# Nanobody mutations against a COQ10 START domain protein

This site is mostly β-strand, with methionines, isoleucine and leucine lying close to aspartates and arginines. A binder has to cover the nonpolar patches without leaving the neighbouring charges buried and unpaired. The target is a coenzyme Q-binding protein COQ10 START domain-containing protein from Streptomycetaceae, and the binder is a nanobody.

Target: MVMESIDVDVPLHSVYNQWTQFEDFPSFMDGVEAVHQTDDRHAQWTTKVAGARREFCTEIVDQLPDERISWRTVGGDVRQMGIVTFQRLDDARTRVSLAMDFEPHSIAEKAGDLLGVLDRQVTGDLKRFKGFIEQRGLESGGWRGRLAPDGGPAAPAGGGPAGLGDAPVRERPESRMTGEGAPPPPADRDDPRHG

Starting nanobody: QVQLQESGGGLVQPGGSLRLSCAASGDTSNILEVGWYRQAPGHQRELVAVKISGGSASYTESVKGRFTISRDNARKMVYLQMNSLKPEDTAVYYCNAPKIYRRGGGFYAEDYWGQGTQVTVSS

Structure prediction before any mutation:
Amino acid sequence: MVMESIDVDVPLHSVYNQWTQFEDFPSFMDGVEAVHQTDDRHAQWTTKVAGARREFCTEIVDQLPDERISWRTVGGDVRQMGIVTFQRLDDARTRVSLAMDFEPHSIAEKAGDLLGVLDRQVTGDLKRFKGFIEQRGLESGGWRGRLAPDGGPAAPAGGGPAGLGDAPVRERPESRMTGEGAPPPPADRDDPRHG
Amino acid sequence: QVQLQESGGGLVQPGGSLRLSCAASGDTSNILEVGWYRQAPGHQRELVAVKISGGSASYTESVKGRFTISRDNARKMVYLQMNSLKPEDTAVYYCNAPKIYRRGGGFYAEDYWGQGTQVTVSS
């Protein structure tokens, strides 16, 4: 299992929201060519890493706004699972922590330094995410839905019984001065539903 | 499956020092990071310090340069060295450790908390 963290000089709400924008991942993550969300829990990924092109599908298995996103592959060329967690350091800073595990599919993966390569990729991708959101100052959008581990439908964030009938909120920052940015890495996909 | 127990709190004069300890028991594998939080009466619980295994530590601004978090994995201990204590540091201090575990083909996190230890800095 690879476990890495990074501190991001952006408030928790914005950091989490940016992670929910999976279709933006190709613009800043190394090796991600495309991400297409198919519903609230699922996305299709195309990656090219070390000359190897791969396609796979992911499923979010647990998502709680401002706290965590957990996923696994459910089809394709890659077998992985991961979780990203978010902790408020203060009003302007967030700690992002990422844990991932991979099952090798080939003799080359079993024989190589798979964990060392993946650890460097995860560290690099966290740094690219940090650079992306810090240069922007605000997220490009956000999804505030909850996805429970039982595979049920999306529910509103912070919605107890009083939140009955509310749809999950899609957020866009208003009055944004946008800088050009790149999206996150393929192997760390966390939310299949944002476009 | 993880139990956390804090100790080392007490009454201290301003400018004094205390060392808090957090003993972990049970299955401590795959603890993502360890942290210290504090809660004063009538206030929300706030982060004091956090450290990933083998990585850097981060501190809330009010304690930088005065507090140091450390971890002894062999003894399953987490420490908070508190120097130059001030009356505003008076609070119940809690040890925290989110653990990553596998269930149903996915990763999950569960937070574990100690019961807290009182630190009182008399003015």

None of these nanobodies has been made or assayed, so every structure and outcome is a prediction. Numbering is sequential along each chain, with no antibody scheme applied. Each variant is built on and compared with the incumbent, the best design so far. Mutations are always in the nanobody.

## I52H

In CDR2, I52 rests against target M3, E4 and S5. The variant ranks far lower and has no reliable pose. The polar ring may fit this strand poorly in the starting arrangement.

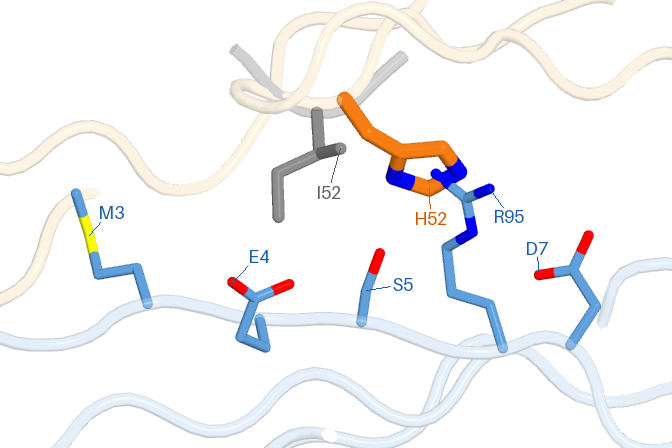
I52H overlaid on the incumbent's pose near target M3, E4, S5 and R95, with the old side chain gray, the new one orange and target residues blue. These views use one predicted model apiece and draw its polar contacts as dashes; the text goes by what most predictions agree on, which may be fewer bonds.

## S58I

CDR2 residue S58 hydrogen-bonds to target D7 and R95 and touches L89. With isoleucine the design ranks far lower, its placement uncertain. Removing the hydroxyl probably deprives both charges of a partner.

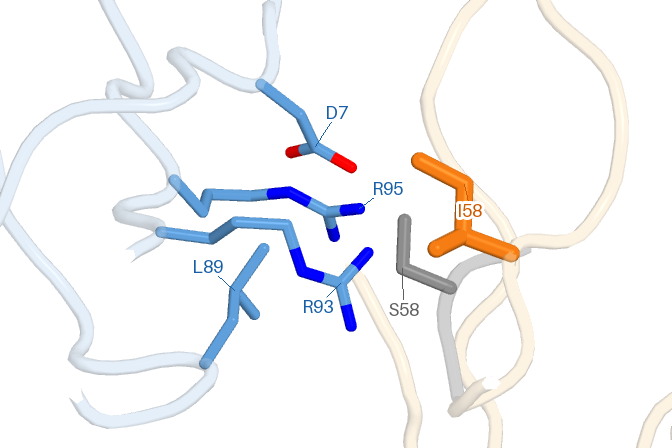
S58I beside target D7, L89, R93 and R95.

## N30T

N30, in CDR1, only grazes target M1. The ranking is essentially unchanged, and asparagine stays. Threonine sits more firmly against M1, with no evident benefit.

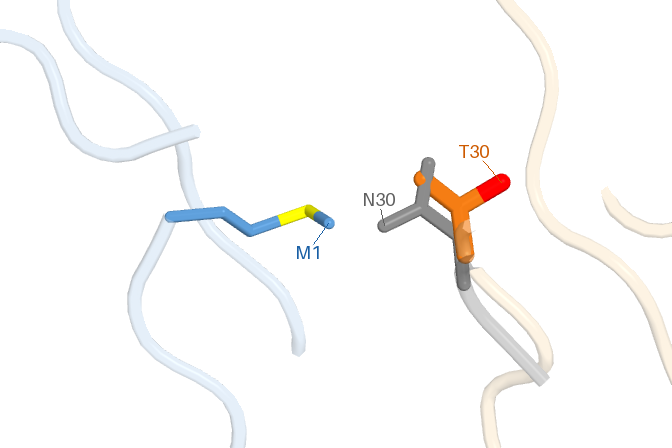
N30T beside target M1.

## R102I + F107Y

In CDR3, R102 touches target M81 and forms a salt bridge with D101. F107 lies against target M1, M81, G82, I83, M100 and D101, and its backbone hydrogen-bonds to S70. The pair ranks far lower, with no dependable pose. Either the lost charge pair or a hydroxyl in nonpolar surroundings could be responsible.

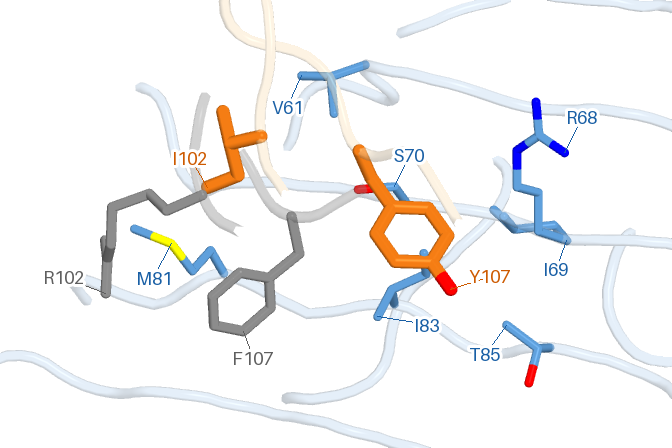
R102I + F107Y overlaid on the incumbent's pose near target S70, M81 and I83.

## F107L

Here only F107 changes, on the patch around target M81 and I83. This variant ranks higher and becomes the incumbent. Leucine keeps the S70 backbone bond and most of the packing, trading M1 for A99. The pose shifts, costing the hydrogen bonds from E33 to target S97 and S58 to target D7, and I52's contact with target E4. A smaller, branched hydrophobe apparently fits well enough to outweigh these losses.

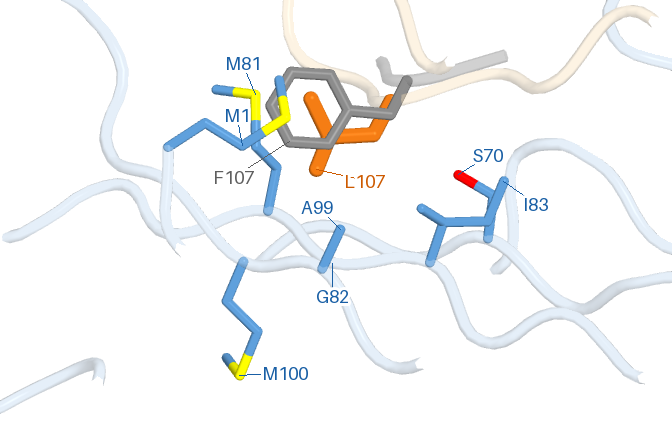
F107L among target M81, G82, I83, A99 and M100.

## A57D + L107A

A57 in CDR2 brushes target R95, while L107 covers the M81–I83 patch. The double mutation ranks far lower and yields no trustworthy pose. Alanine probably underfills the patch, though the added aspartate may contribute.

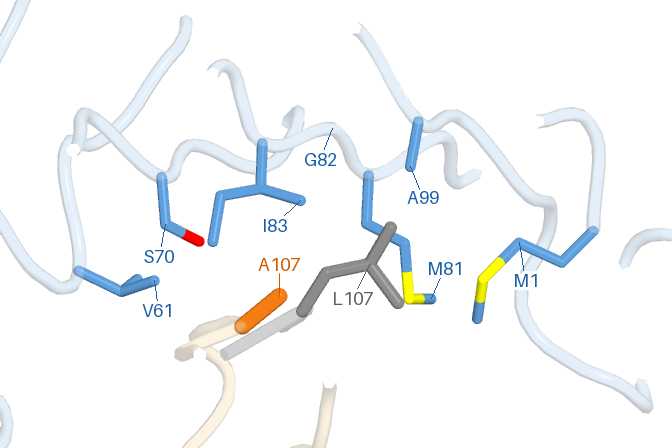
L107A overlaid on the incumbent's pose near target M81, I83 and A99.

## E33W + L107F

E33 in CDR1 forms a salt bridge with target R95, and L107 contacts the patch that includes A99. Again the ranking is far lower and the pose unresolved. Tryptophan cannot make that salt bridge, and phenylalanine undoes the earlier gain; their shares cannot be separated.

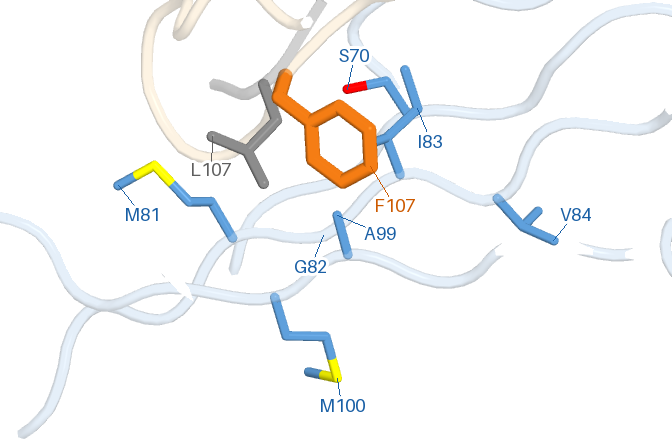
L107F overlaid on the incumbent's pose near target M81, I83, A99 and M100.

## I52H

In the L107 background, I52 touches only target S5. Histidine now ranks higher and is carried forward. It reaches M3, E4 and S5 as the pose shifts. Hydrogen bonds form from E33, S56 and S58 to target S97, R95 and D7 respectively, while N30 leaves target M1 and R102 leaves M81. Since this mutation ranks far lower alongside F107, its value seems to depend on how CDR3 seats the nanobody.

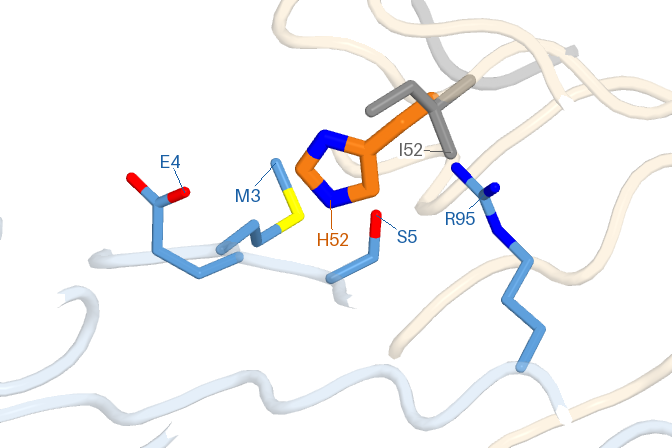
I52H beside target M3, E4, S5 and R95.

## L32R

L32 in CDR1 leans on target M3 and S97. Arginine ranks lower. It keeps both contacts and hydrogen-bonds to S97, but its neighbours rearrange: E33 trades target Q87 for S5, H52 leaves E4 and bonds to R95, and S56 loses R95. The long, charged side chain may disrupt more than it adds.

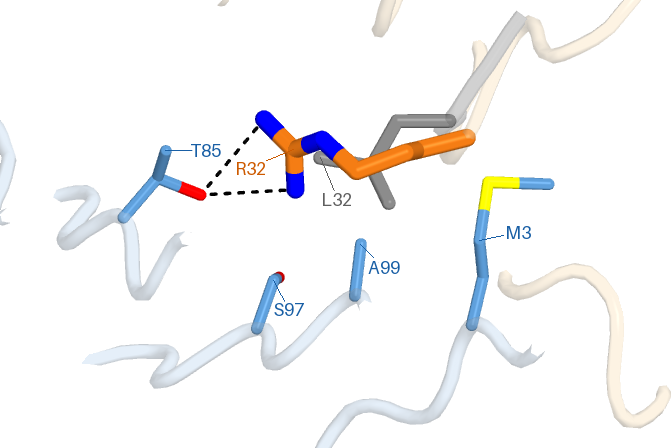
L32R near target M3, T85, S97 and A99.

## L32S + Y108F

L32 contacts target M3 and S97, and Y108 in CDR3 lies on V61, D62 and P149. Together the mutations rank higher, giving a new incumbent. S32 retains only M3, while F108 keeps all of tyrosine's partners. N30 regains target M1, E33 exchanges Q87 and S97 for S5, and H52 leaves S5. Extra room in CDR1 or a less polar ring could help, but neither mutation is tested alone.

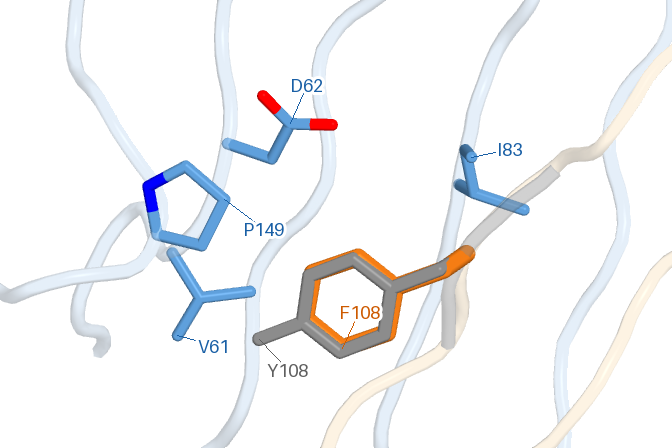
Y108F near target V61, D62, I83 and P149.

## G105D

G105 in CDR3 makes only glancing contact with target R72 and M81. The variant ranks lower. Aspartate forms salt bridges with target R72 and R79, and R102 gains one with E103, but G104 loses its backbone bond to R72 and L107 loses M1. Glycine may permit a loop shape worth more than these charge pairs.

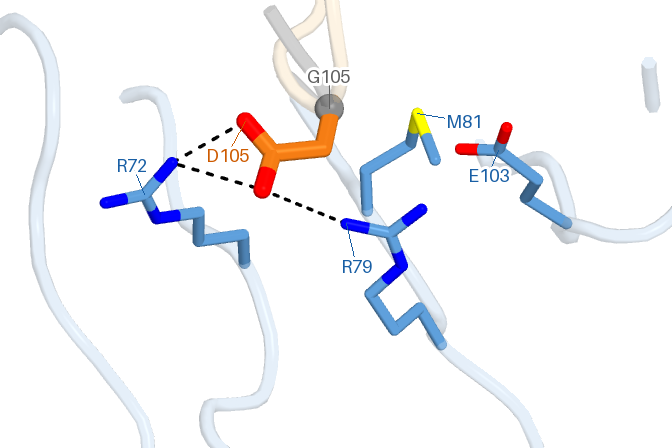
G105D near target R72, R79, M81 and E103.

## N30G + H52Y

N30 rests on target M1; H52 hydrogen-bonds to the backbone of M3 and touches E4. This combination ranks far lower. Glycine scarcely reaches M3, and tyrosine turns to D7 and R95. V50 and S58 lose target R95, and L107 loses M1. Both mutations plausibly loosen the hold on the target's N-terminus.

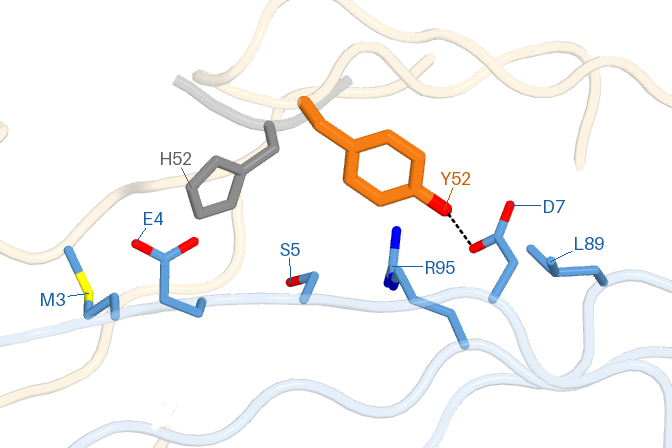
H52Y near target M3, E4, D7 and R95.

## S58N

S58 bridges target D7 and R95 while touching L89. Asparagine, though also polar, ranks far lower. It keeps only the D7 bond, and H52 loses its bond to the M3 backbone; E33 regains target S97. The amide seems unable to reproduce the hydroxyl's geometry.

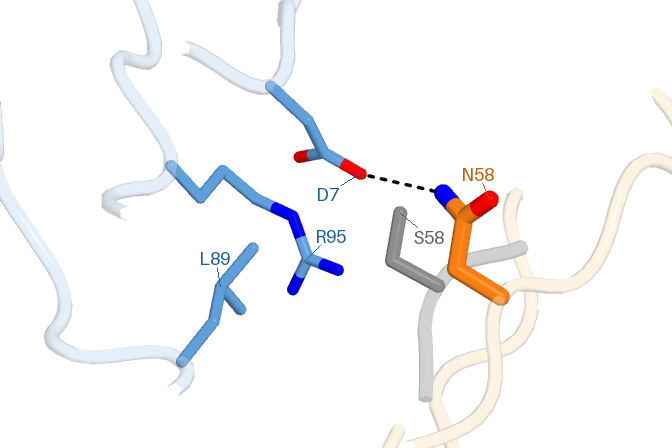
S58N beside target D7, L89 and R95.

## L107F

L107 now contacts target M1, M81, G82, I83, A99 and M100, with its backbone bonded to S70. Restoring phenylalanine ranks far lower. The ring makes nearly the same contacts, swapping A99 for D101. So small a difference hardly explains the drop, though it again suggests that leucine's shape fits better.

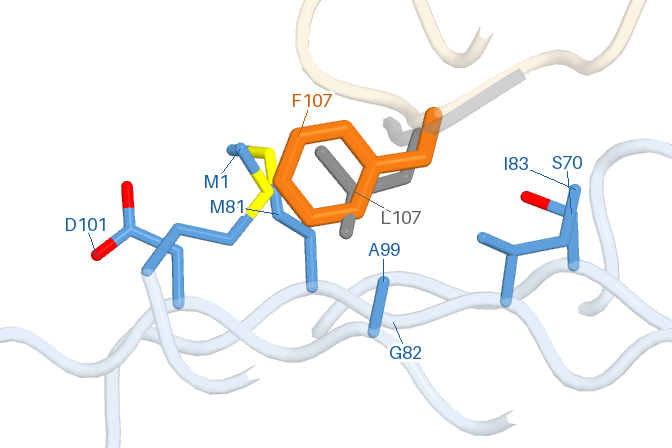
L107F among target M1, M81, I83, A99 and D101.

## S58Y

The serine linking target D7, R95 and L89 becomes tyrosine. The variant ranks about level, so S58 remains. Tyrosine keeps L89 and hydrogen-bonds to D90, while V50, H52 and Y59 lose contacts with target R95, M3 and R93 respectively. Like serine, and unlike isoleucine or asparagine, it offers a hydroxyl to an aspartate, which may offset the losses.

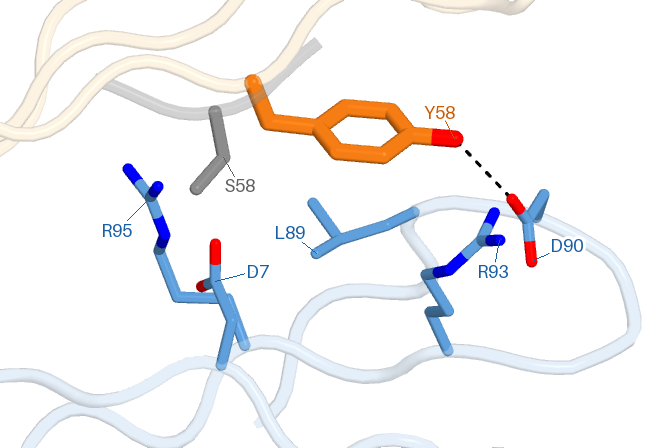
S58Y near target D7, L89, D90 and R95.

## N30S

N30 lies against target M1. Shortening it to serine ranks far lower. Serine finds no stable contact, and H52's bond to the M3 backbone disappears. Threonine's neutral result in the starting design suggests that reaching M1 matters more than the amide itself.

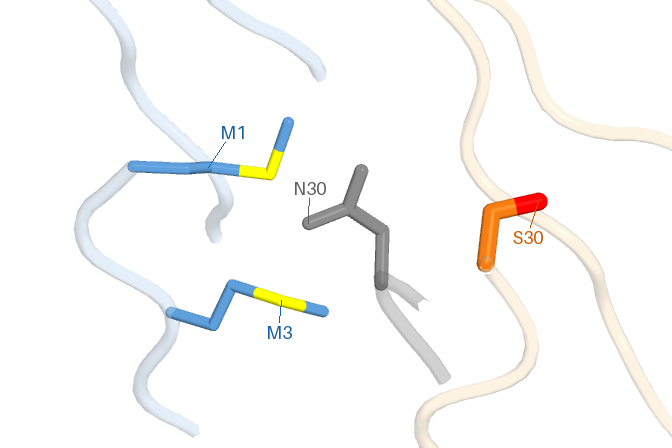
N30S near target M1 and M3.

## I100S

I100 in CDR3 nestles against target M1, I83 and A99. With serine, the variant ranks far lower and no convincing pose emerges. A small polar side chain probably leaves a gap in the hydrophobic cluster shared with L107.

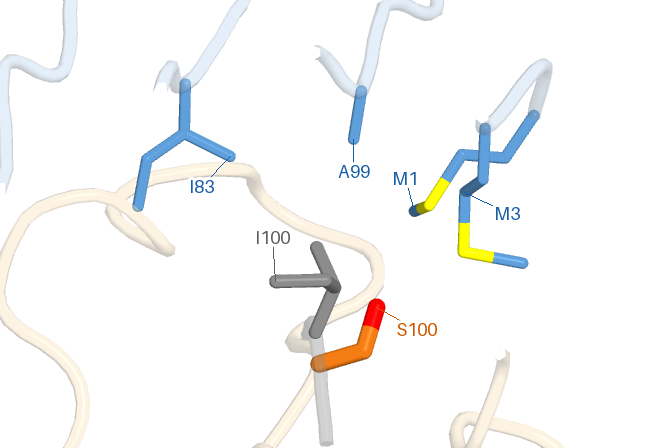
I100S overlaid on the incumbent's pose near target M1, M3, I83 and A99.

## L107W

Tryptophan replaces the leucine seated among target M1, M81, I83, A99 and M100. It ranks far lower, without a reliable pose. The indole is likely too bulky for a site that already favors leucine over phenylalanine.

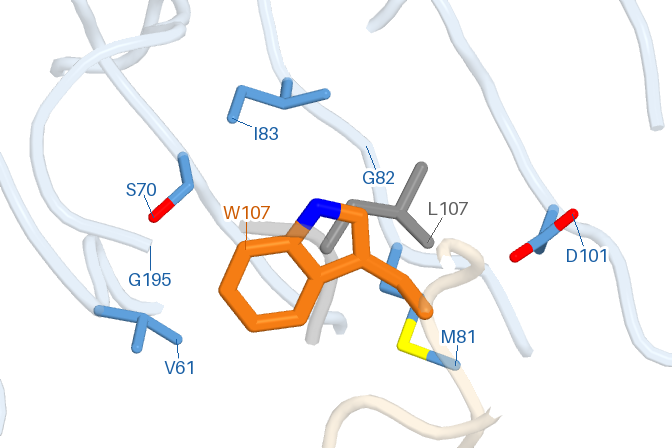
L107W overlaid on the incumbent's pose near target S70, M81, I83 and D101.

## The resulting design

The best design carries L32S, I52H, F107L and Y108F. It ranks far higher than the starting nanobody, and its interface is predicted with confidence.

Final nanobody: QVQLQESGGGLVQPGGSLRLSCAASGDTSNISEVGWYRQAPGHQRELVAVKHSGGSASYTESVKGRFTISRDNARKMVYLQMNSLKPEDTAVYYCNAPKIYRRGGGLFAEDYWGQGTQVTVSS

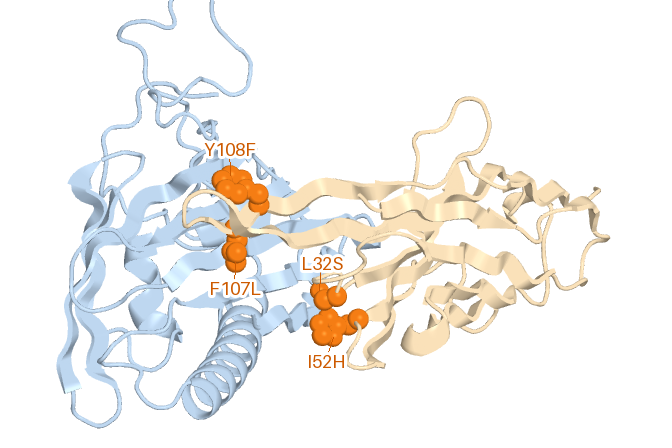
The whole final complex, with the target pale blue, the nanobody pale orange and the mutated side chains as orange spheres.

## What this target wants

The predictions favor medium-sized aliphatic side chains on the target's M1, M81, I83 and A99 patch, supplied by nanobody I100 and L107. Nearby, R102 pairs with target D101, the backbones of G104 and L107 bond to R72 and S70, and F108 covers V61, D62 and P149.

On the polar side, they favor a hydroxyl at nanobody position 58, with serine bridging target D7 and R95, and they retain E33 opposite R95. Along the target's N-terminus, the preferred arrangement has position 30 reaching M1, S32 on M3, and H52 bonded to the M3 backbone. Histidine helps only in the L107 background, and S32 is supported only together with F108.

The predictions argue against aromatic rings at 107, serine at 30 or 100, arginine at 32, and isoleucine or asparagine at 58. They also disfavor aspartate at 105, where new salt bridges come at the cost of existing backbone and hydrophobic contacts.